Engineer: A lone tryptophan sits among the greasy and acidic residues at this site on Dnd system-associated protein 4, from Alienimonas californiensis.

The target sequence is MKDRVGIPEGYSDLMERLRRDDREGVFDTNQKTLMFAAAVGWATARDEVDLTEQVPSKTGDSIRLDIFRTADDLPFLDALAVDREDDLKVMSDERQPDRITLFEQYAAAGLAKMRHYCIEDNPDSLLDGLIRLMTDLDREAGGDLPGLDGVF

Our starting minibinder is RDRRRLLRVIAALLRYIKDAMSGKLIKSRAARRAYERMFEAFLERLEEEEDDDDDEEEDEEEEERKEKKLIRLLTKLLRFIRIFFIAFFILRRR

A model of the two together, with the target as the first chain:
């Protein structure tokens, strides 16, 4: 039974920079970083990539699912899975590996976007890069939600 | 059993929205009221969709339609919270 969430290979350095412990960090934990990345991946890659492929991860480079359970964040993984498959059976105990795999694929897609905005575009700060990413996502979604200009 | 778990998922998404709107991250009173009006408008659109539902008797096909309606609500909540997710996890602590 799969009971750990792997950190997508090649993104550990980006995640370390994004941690609040670094001078420019944003996230408290790797769990929060992966959840944000999965939301970005859902928003940008849901219809565009094959999310059934396994995401490579280094041995030992993972987070116990119990950390998500203790934070009461497992429902977020359930929500992504139900949204993707349109079938409540994806929430069964036997489908837990499938839910974790989907979450990892969304997170990997999101981390790729985050790398683009936070590193490759060379913003003034990592937070500025993430704010621009979110602003672009809101515009692409049709703009029914308030813009982010006044929120931060 | 499956429906109850789905309702728990929907409740969790609503909790994320509530936490974001109550948060210290929306400093402007005007901006906070704008987000509240958006959520109220979102809820109003959901109520309008219910007016198209003329289910008279219970059967398994109607239960499946109710289930699909809840799944659509879940998708709409995911779309709504993607911006507020930032406020909950990143900026709430600032």
């Amino acid at each position: 039974m799969k009971d750990r969430v792997g950190i997508p290979e090649g993104y550990s350095d980006l995640m370390e920079r994004l941690r609040r412990d670094d001078r420019e960090g944003v996230f408290d934990t790797n769990q929060k970083t992966l959840m944000f990345a999965a939301a970005v991946g859902w928003a940008t890659a849901r219809d565009e990539v094959d999310l059934t492929e396994q995401v490579p991860s280094k041995t030992g480079d993972s987070i116990r699912l119990d950390i998500f359970r203790t934070a009461d964040d497992l429902p977020f993984l359930d929500a992504l899975a139900v949204d993707r498959e349109d079938d409540l059976k994806v929430m069964s105990d036997e489908r837990q590996p499938d839910r974790i795999t989907l979450f990892e694929q969304y997170a990997a897609a999101g981390l790729a976007k985050m790398r683009h905005y936070c590193i490759e575009d060379n913003p003034d700060s990592l937070l500025d890069g993430l704010i621009r990413l979110m602003t672009d996502l809101d515009r692409e979604a049709g703009g029914d939600l308030p813009g982010l200009d006044g929120v931060f | 059993r499956d429906r109850r778990r789905l309702l728990r998922v929907i409740a969790a998404l609503l909790r994320y929205i509530k936490d974001a709107m109550s948060g210290k991250l929306i400093k402007s009173r005007a901006a906070r009221r704008a987000y509240e009006r958006m959520f109220e408008a979102f809820l109003e659109r959901l109520e309008e969709e219910e007016d198209d539902d003329d289910d008279e008797e219970e059967d398994e096909e109607e239960e499946e339609r109710k289930e699909k309606k809840l799944i659509r609500l879940l998708t709409k909540l995911l779309r709504f919270i993607r911006i507020f997710f930032i406020a909950f996890f990143i900026l709430r602590r600032r």

What holds them together?

Analyst: Mainly binder helices 1 and 3, with helix 3 passing that tryptophan, target W42. Every structure and binding outcome here is computed, not measured.

Engineer: With the start as our template, how does I83A+L91G fare?

Analyst: Predicted affinity is lower. In helix 3, I83 rests against target D138, whereas alanine only grazes target P146 and L148. G91, in the tail, gains a backbone hydrogen bond to target V26. Lost side-chain bulk may outweigh that bond, though either substitution could be responsible.

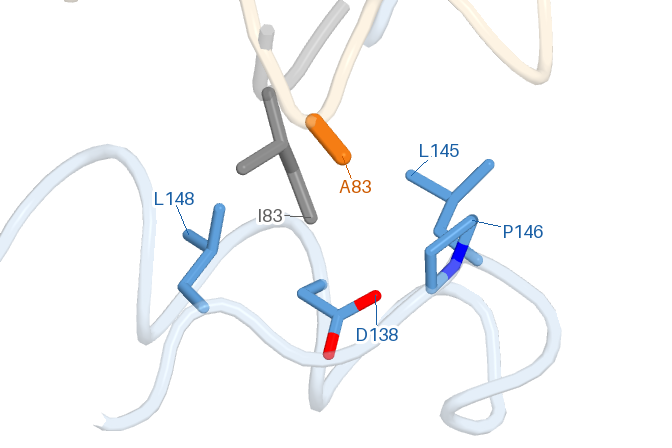
I83A near target D138, P146 and L148, with the old side chain gray, the new one orange and target residues blue. These views use one predicted model apiece and draw its polar contacts as dashes; only those that persist from model to model count as bonds in the text.

Engineer: What about L6K+F85M?

Analyst: That is predicted to impair binding severely, leaving no reliable placement of the binder. In the template, L6 of helix 1 meets target L88, and F85 of helix 3 lies against target M35, F36 and F76. Adding charge to one greasy patch and removing a ring from another could each hurt.

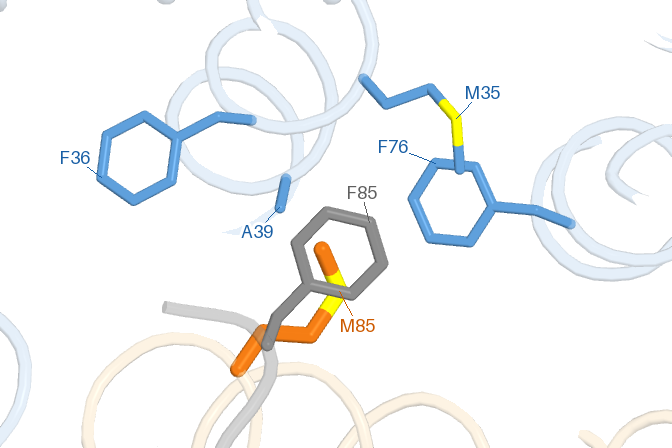
F85M beside target M35, F36 and F76.

Engineer: And I90W?

Analyst: Predicted affinity is essentially unchanged. Just past helix 3, I90 nestles among target V26, F27, F36 and L127, while tryptophan keeps only L127. The contacts don't explain why that costs so little. I90 stays.

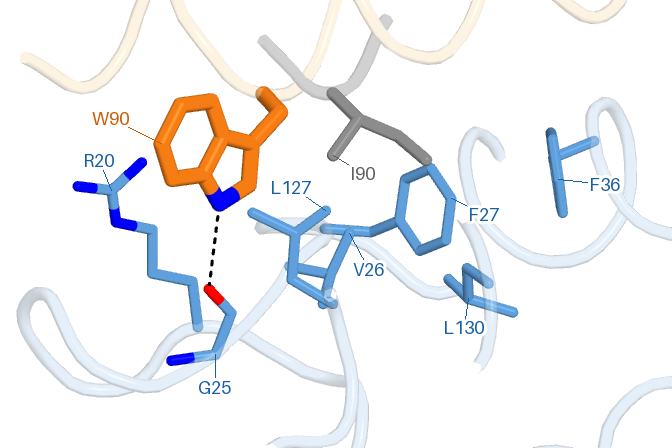
I90W among target V26, F27, F36 and L127.

Engineer: How does I71N+I83F do?

Analyst: Predicted affinity is far lower, and the complex has no trustworthy arrangement. I71 in helix 3 normally covers target V82, D86 and L88, a mostly greasy surface that asparagine may suit poorly. Phenylalanine might also crowd target D138, but the two effects can't be separated.

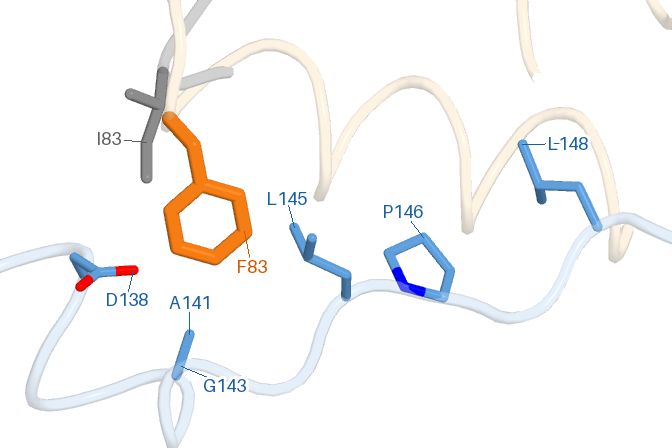
I83F near target D138, L145 and P146.

Engineer: What does R82E do?

Analyst: It leaves predicted binding about level. Arginine and glutamate both lean on target A43 from helix 3, so charge seems to matter little here. The template keeps R82.

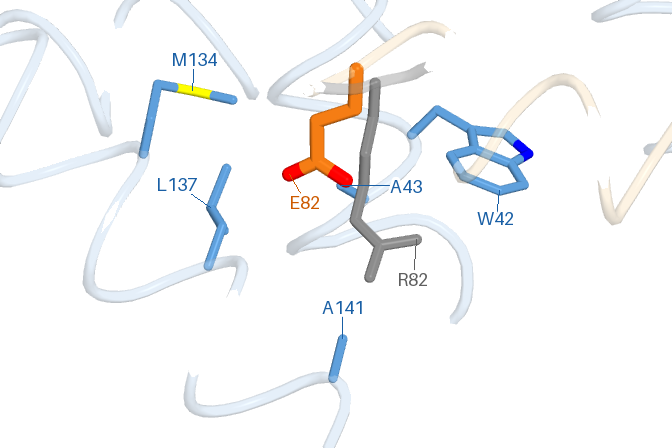
R82E beside target W42 and A43.

Engineer: And E67R+R93E?

Analyst: This candidate is predicted to impair binding. R67 in helix 3 retains the contact with target L88 and adds a salt bridge and hydrogen bond to target D86. In the tail, R93 sits near the like-charged target K32, while E93 finds no lasting partner. Both changes look harmless or helpful, so the contacts leave the loss unexplained.

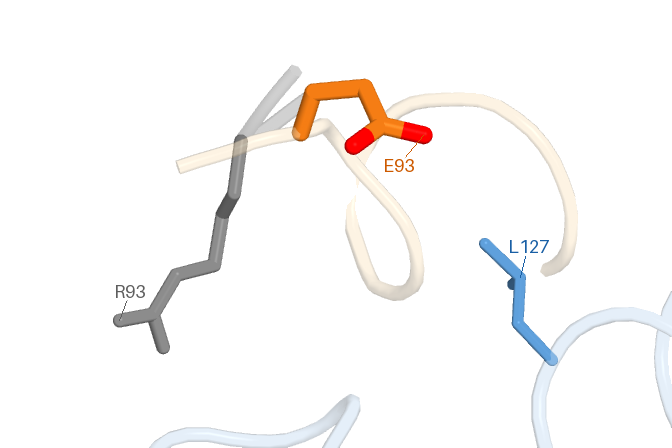
R93E near target L127, with the old binder laid onto the new pose.

Engineer: What happens with D2L+I83K?

Analyst: Predicted affinity is higher, and this becomes the template. In helix 1, D2 touches only target L88, but leucine reaches target K89 and M91 too. K83 turns a simple contact with target D138 into a salt bridge and lies along target L145. Both plausibly match their surroundings better, though neither is isolated. Binder F85 and F89 also trade some contacts.

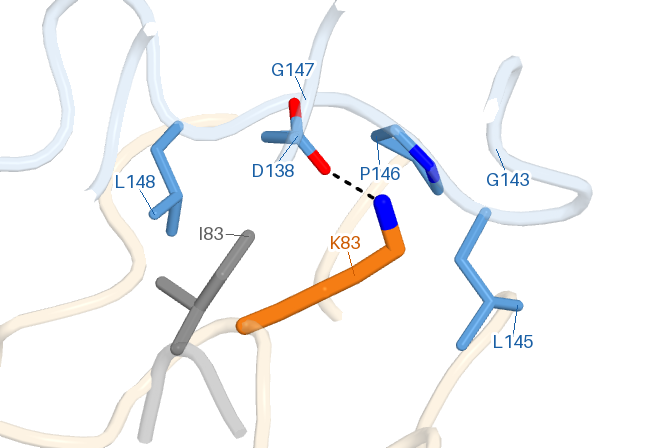
I83K beside target D138 and L145.

Engineer: How about Y16Q+D54K?

Analyst: The pair is predicted to improve binding, and both carry forward. In helix 1, Y16 hydrogen-bonds to target D73 and touches target F76. Glutamine instead bonds to target D72, including its backbone, while binder L13 shifts from target A79 to F76. Position 54 in helix 2 has no persistent target contact either way. The new bonds may help, but so might extra positive charge near an acidic target.

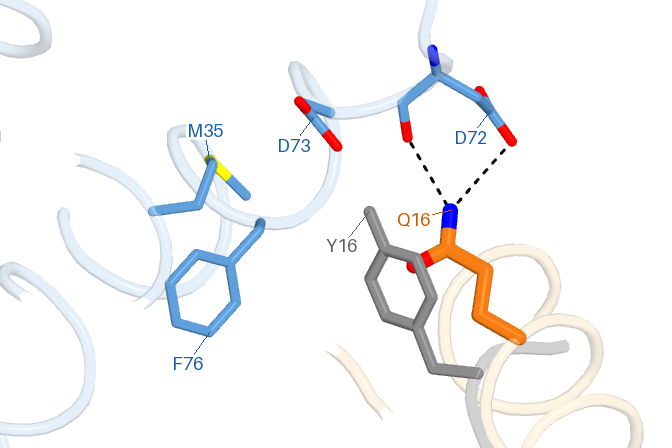
Y16Q near target D72, D73 and F76.

Engineer: And K83A+R93H?

Analyst: Predicted affinity drops far below the template's. Alanine gives up the salt bridge to target D138 and the contact with target L145. H93 newly touches target K32, where R93 has no stable partner. Losing the lysine is the likelier cause, since both candidates with A83 fall, although each carries another substitution.

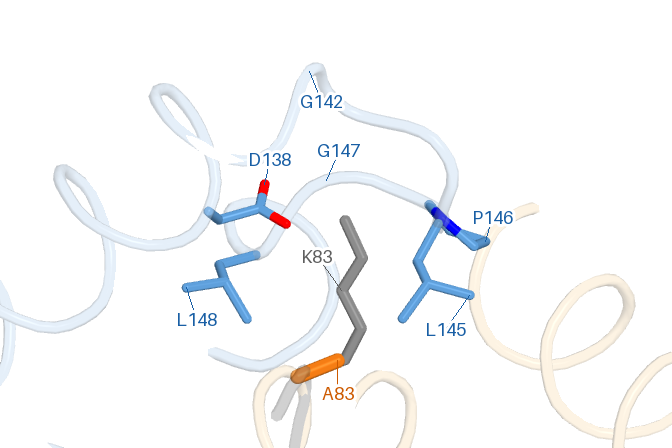
K83A near target D138 and L145.

Engineer: What does I81Y give?

Analyst: Higher predicted affinity, so it joins the template. I81 in helix 3 makes no sustained contact, whereas tyrosine reaches target F76. Binder L13 lets go of that residue, and binder L6 picks up target V82. This lone substitution earns the credit, probably by setting one aromatic ring against another.

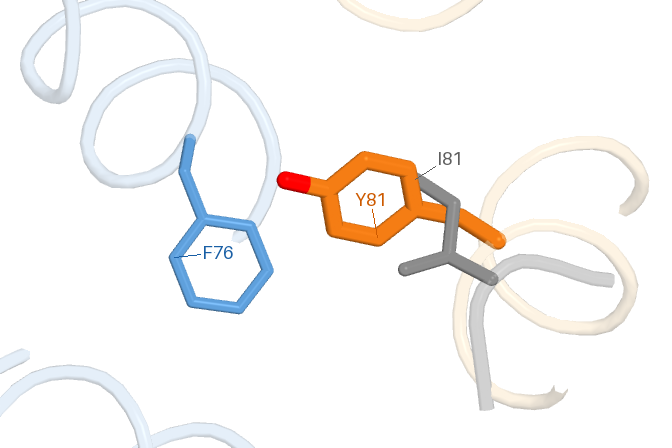
I81Y beside target F76.

Engineer: How does R5F+R93L compare?

Analyst: It is predicted to impair binding sharply. From helix 1, R5 forms a salt bridge with target D78 and a hydrogen bond to the backbone of target M91, despite nearby target R99. Phenylalanine touches M91 but makes neither bond. L93 gains target R20, V26 and F27, while binder I90 loses V26. The missing arginine bonds are a plausible cause, though the tail changes too.

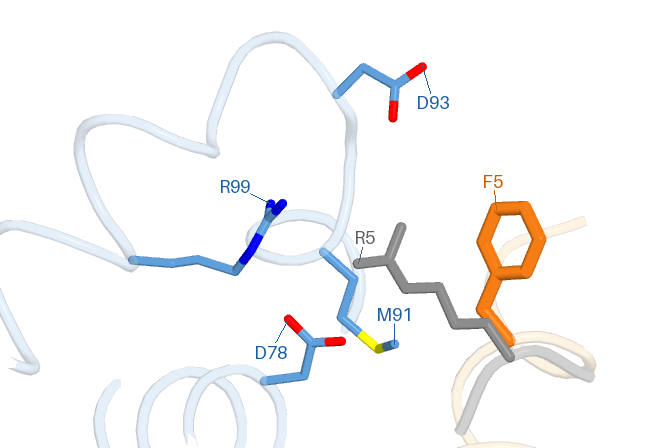
R5F among target D78, M91 and R99.

Engineer: And E67D+I86L?

Analyst: Predicted affinity holds about steady, so the template stands. Both substitutions are conservative changes in helix 3. D67 still meets target L88, and L86 keeps target M134 while adding target I131. Similar chemistry seems to do a similar job.

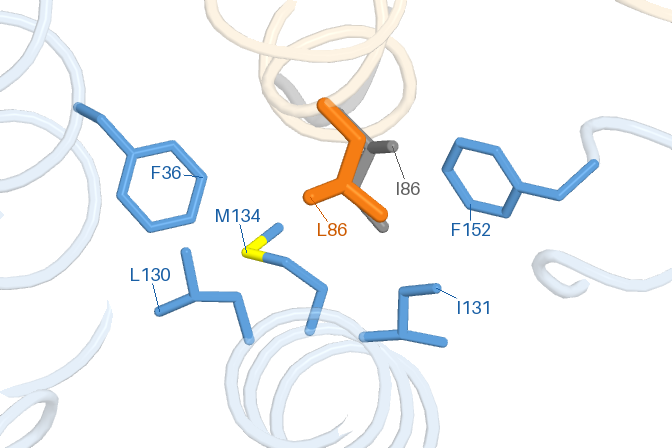
I86L beside target I131 and M134.

Engineer: What about A31K+F89Y?

Analyst: Predicted binding hardly moves, and neither is kept. In helix 2, lysine loses A31's contact with target P146. At the end of helix 3, tyrosine retains target F36 and exchanges target M35 for F27 and K32. Gains and losses may cancel.

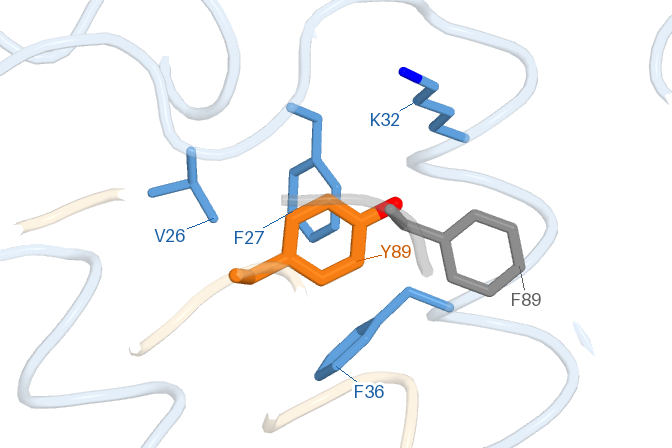
F89Y among target F27, K32 and F36, with the old binder laid onto the new pose.

Engineer: How does A34R+I86L fare?

Analyst: Predicted affinity is lower. In helix 2, A34 only brushes target L145 and P146, while arginine presses against P146. L86 touches target F36, A39 and M134, and binder I90 loses target V26. Because I86L also appears in a neutral candidate, suspicion falls on the bulky arginine, but the contacts don't settle it.

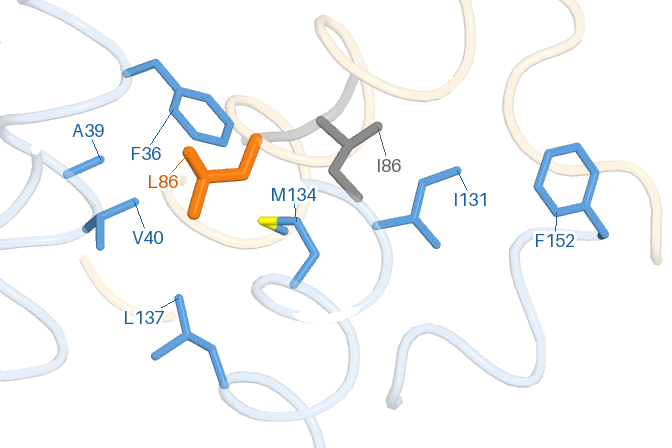
I86L among target F36, A39 and M134.

Engineer: And L74M+T75K?

Analyst: There is no clear change in predicted affinity. In helix 3, methionine keeps L74's contacts with target A79 and V82 and adds target D83. T75 hydrogen-bonds to D83, while lysine forms salt bridges with it and target D86. However, binder K68 loses its own bonds to D86, so the new lysine may largely be replacing a neighbor. The template stays.

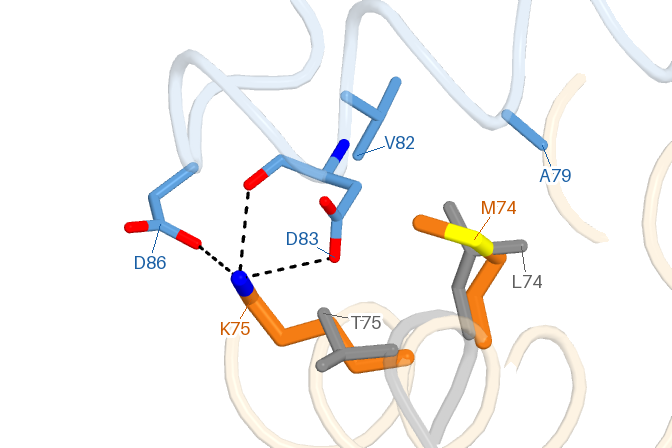
L74M+T75K beside target A79, V82, D83 and D86.

Engineer: Which design comes out best?

Analyst: The one carrying D2L+Y16Q+D54K+I81Y+I83K, with a confidently modelled interface and far higher predicted affinity than the start.

Its sequence is RLRRRLLRVIAALLRQIKDAMSGKLIKSRAARRAYERMFEAFLERLEEEEDDDKDEEEDEEEEERKEKKLIRLLTKLLRFYRKFFIAFFILRRR

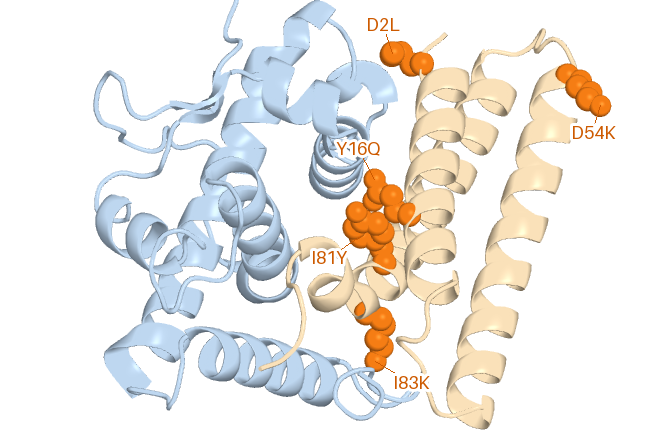
The whole final complex, with the target pale blue, the binder pale orange and side chains that differ from the start as orange spheres.

Engineer: So what does this target want from a binder?

Analyst: The predictions favor a greasy core with well-placed polar partners around it. Binder L2, L6 and I71 cover the patch around target L88. Binder L78 and F85 meet target W42, while I86, F89 and I90 cover the surface around target M134 and F36. The clearest single gain is an aromatic ring at binder position 81, facing target F76.

Target D78, D138 and D72 appear well served by binder R5, K83 and Q16, respectively, although that evidence comes from paired substitutions. Binder positions 82 and 90 tolerate the replacements tried, and extra salt bridges to target D86 bring no predicted gain in these candidates.

The predictions argue against polar side chains at binder positions 6 and 71, alanine at 83, and giving up R5 or the ring at 85. Each of those appears only alongside another substitution, so its own share of the loss remains uncertain.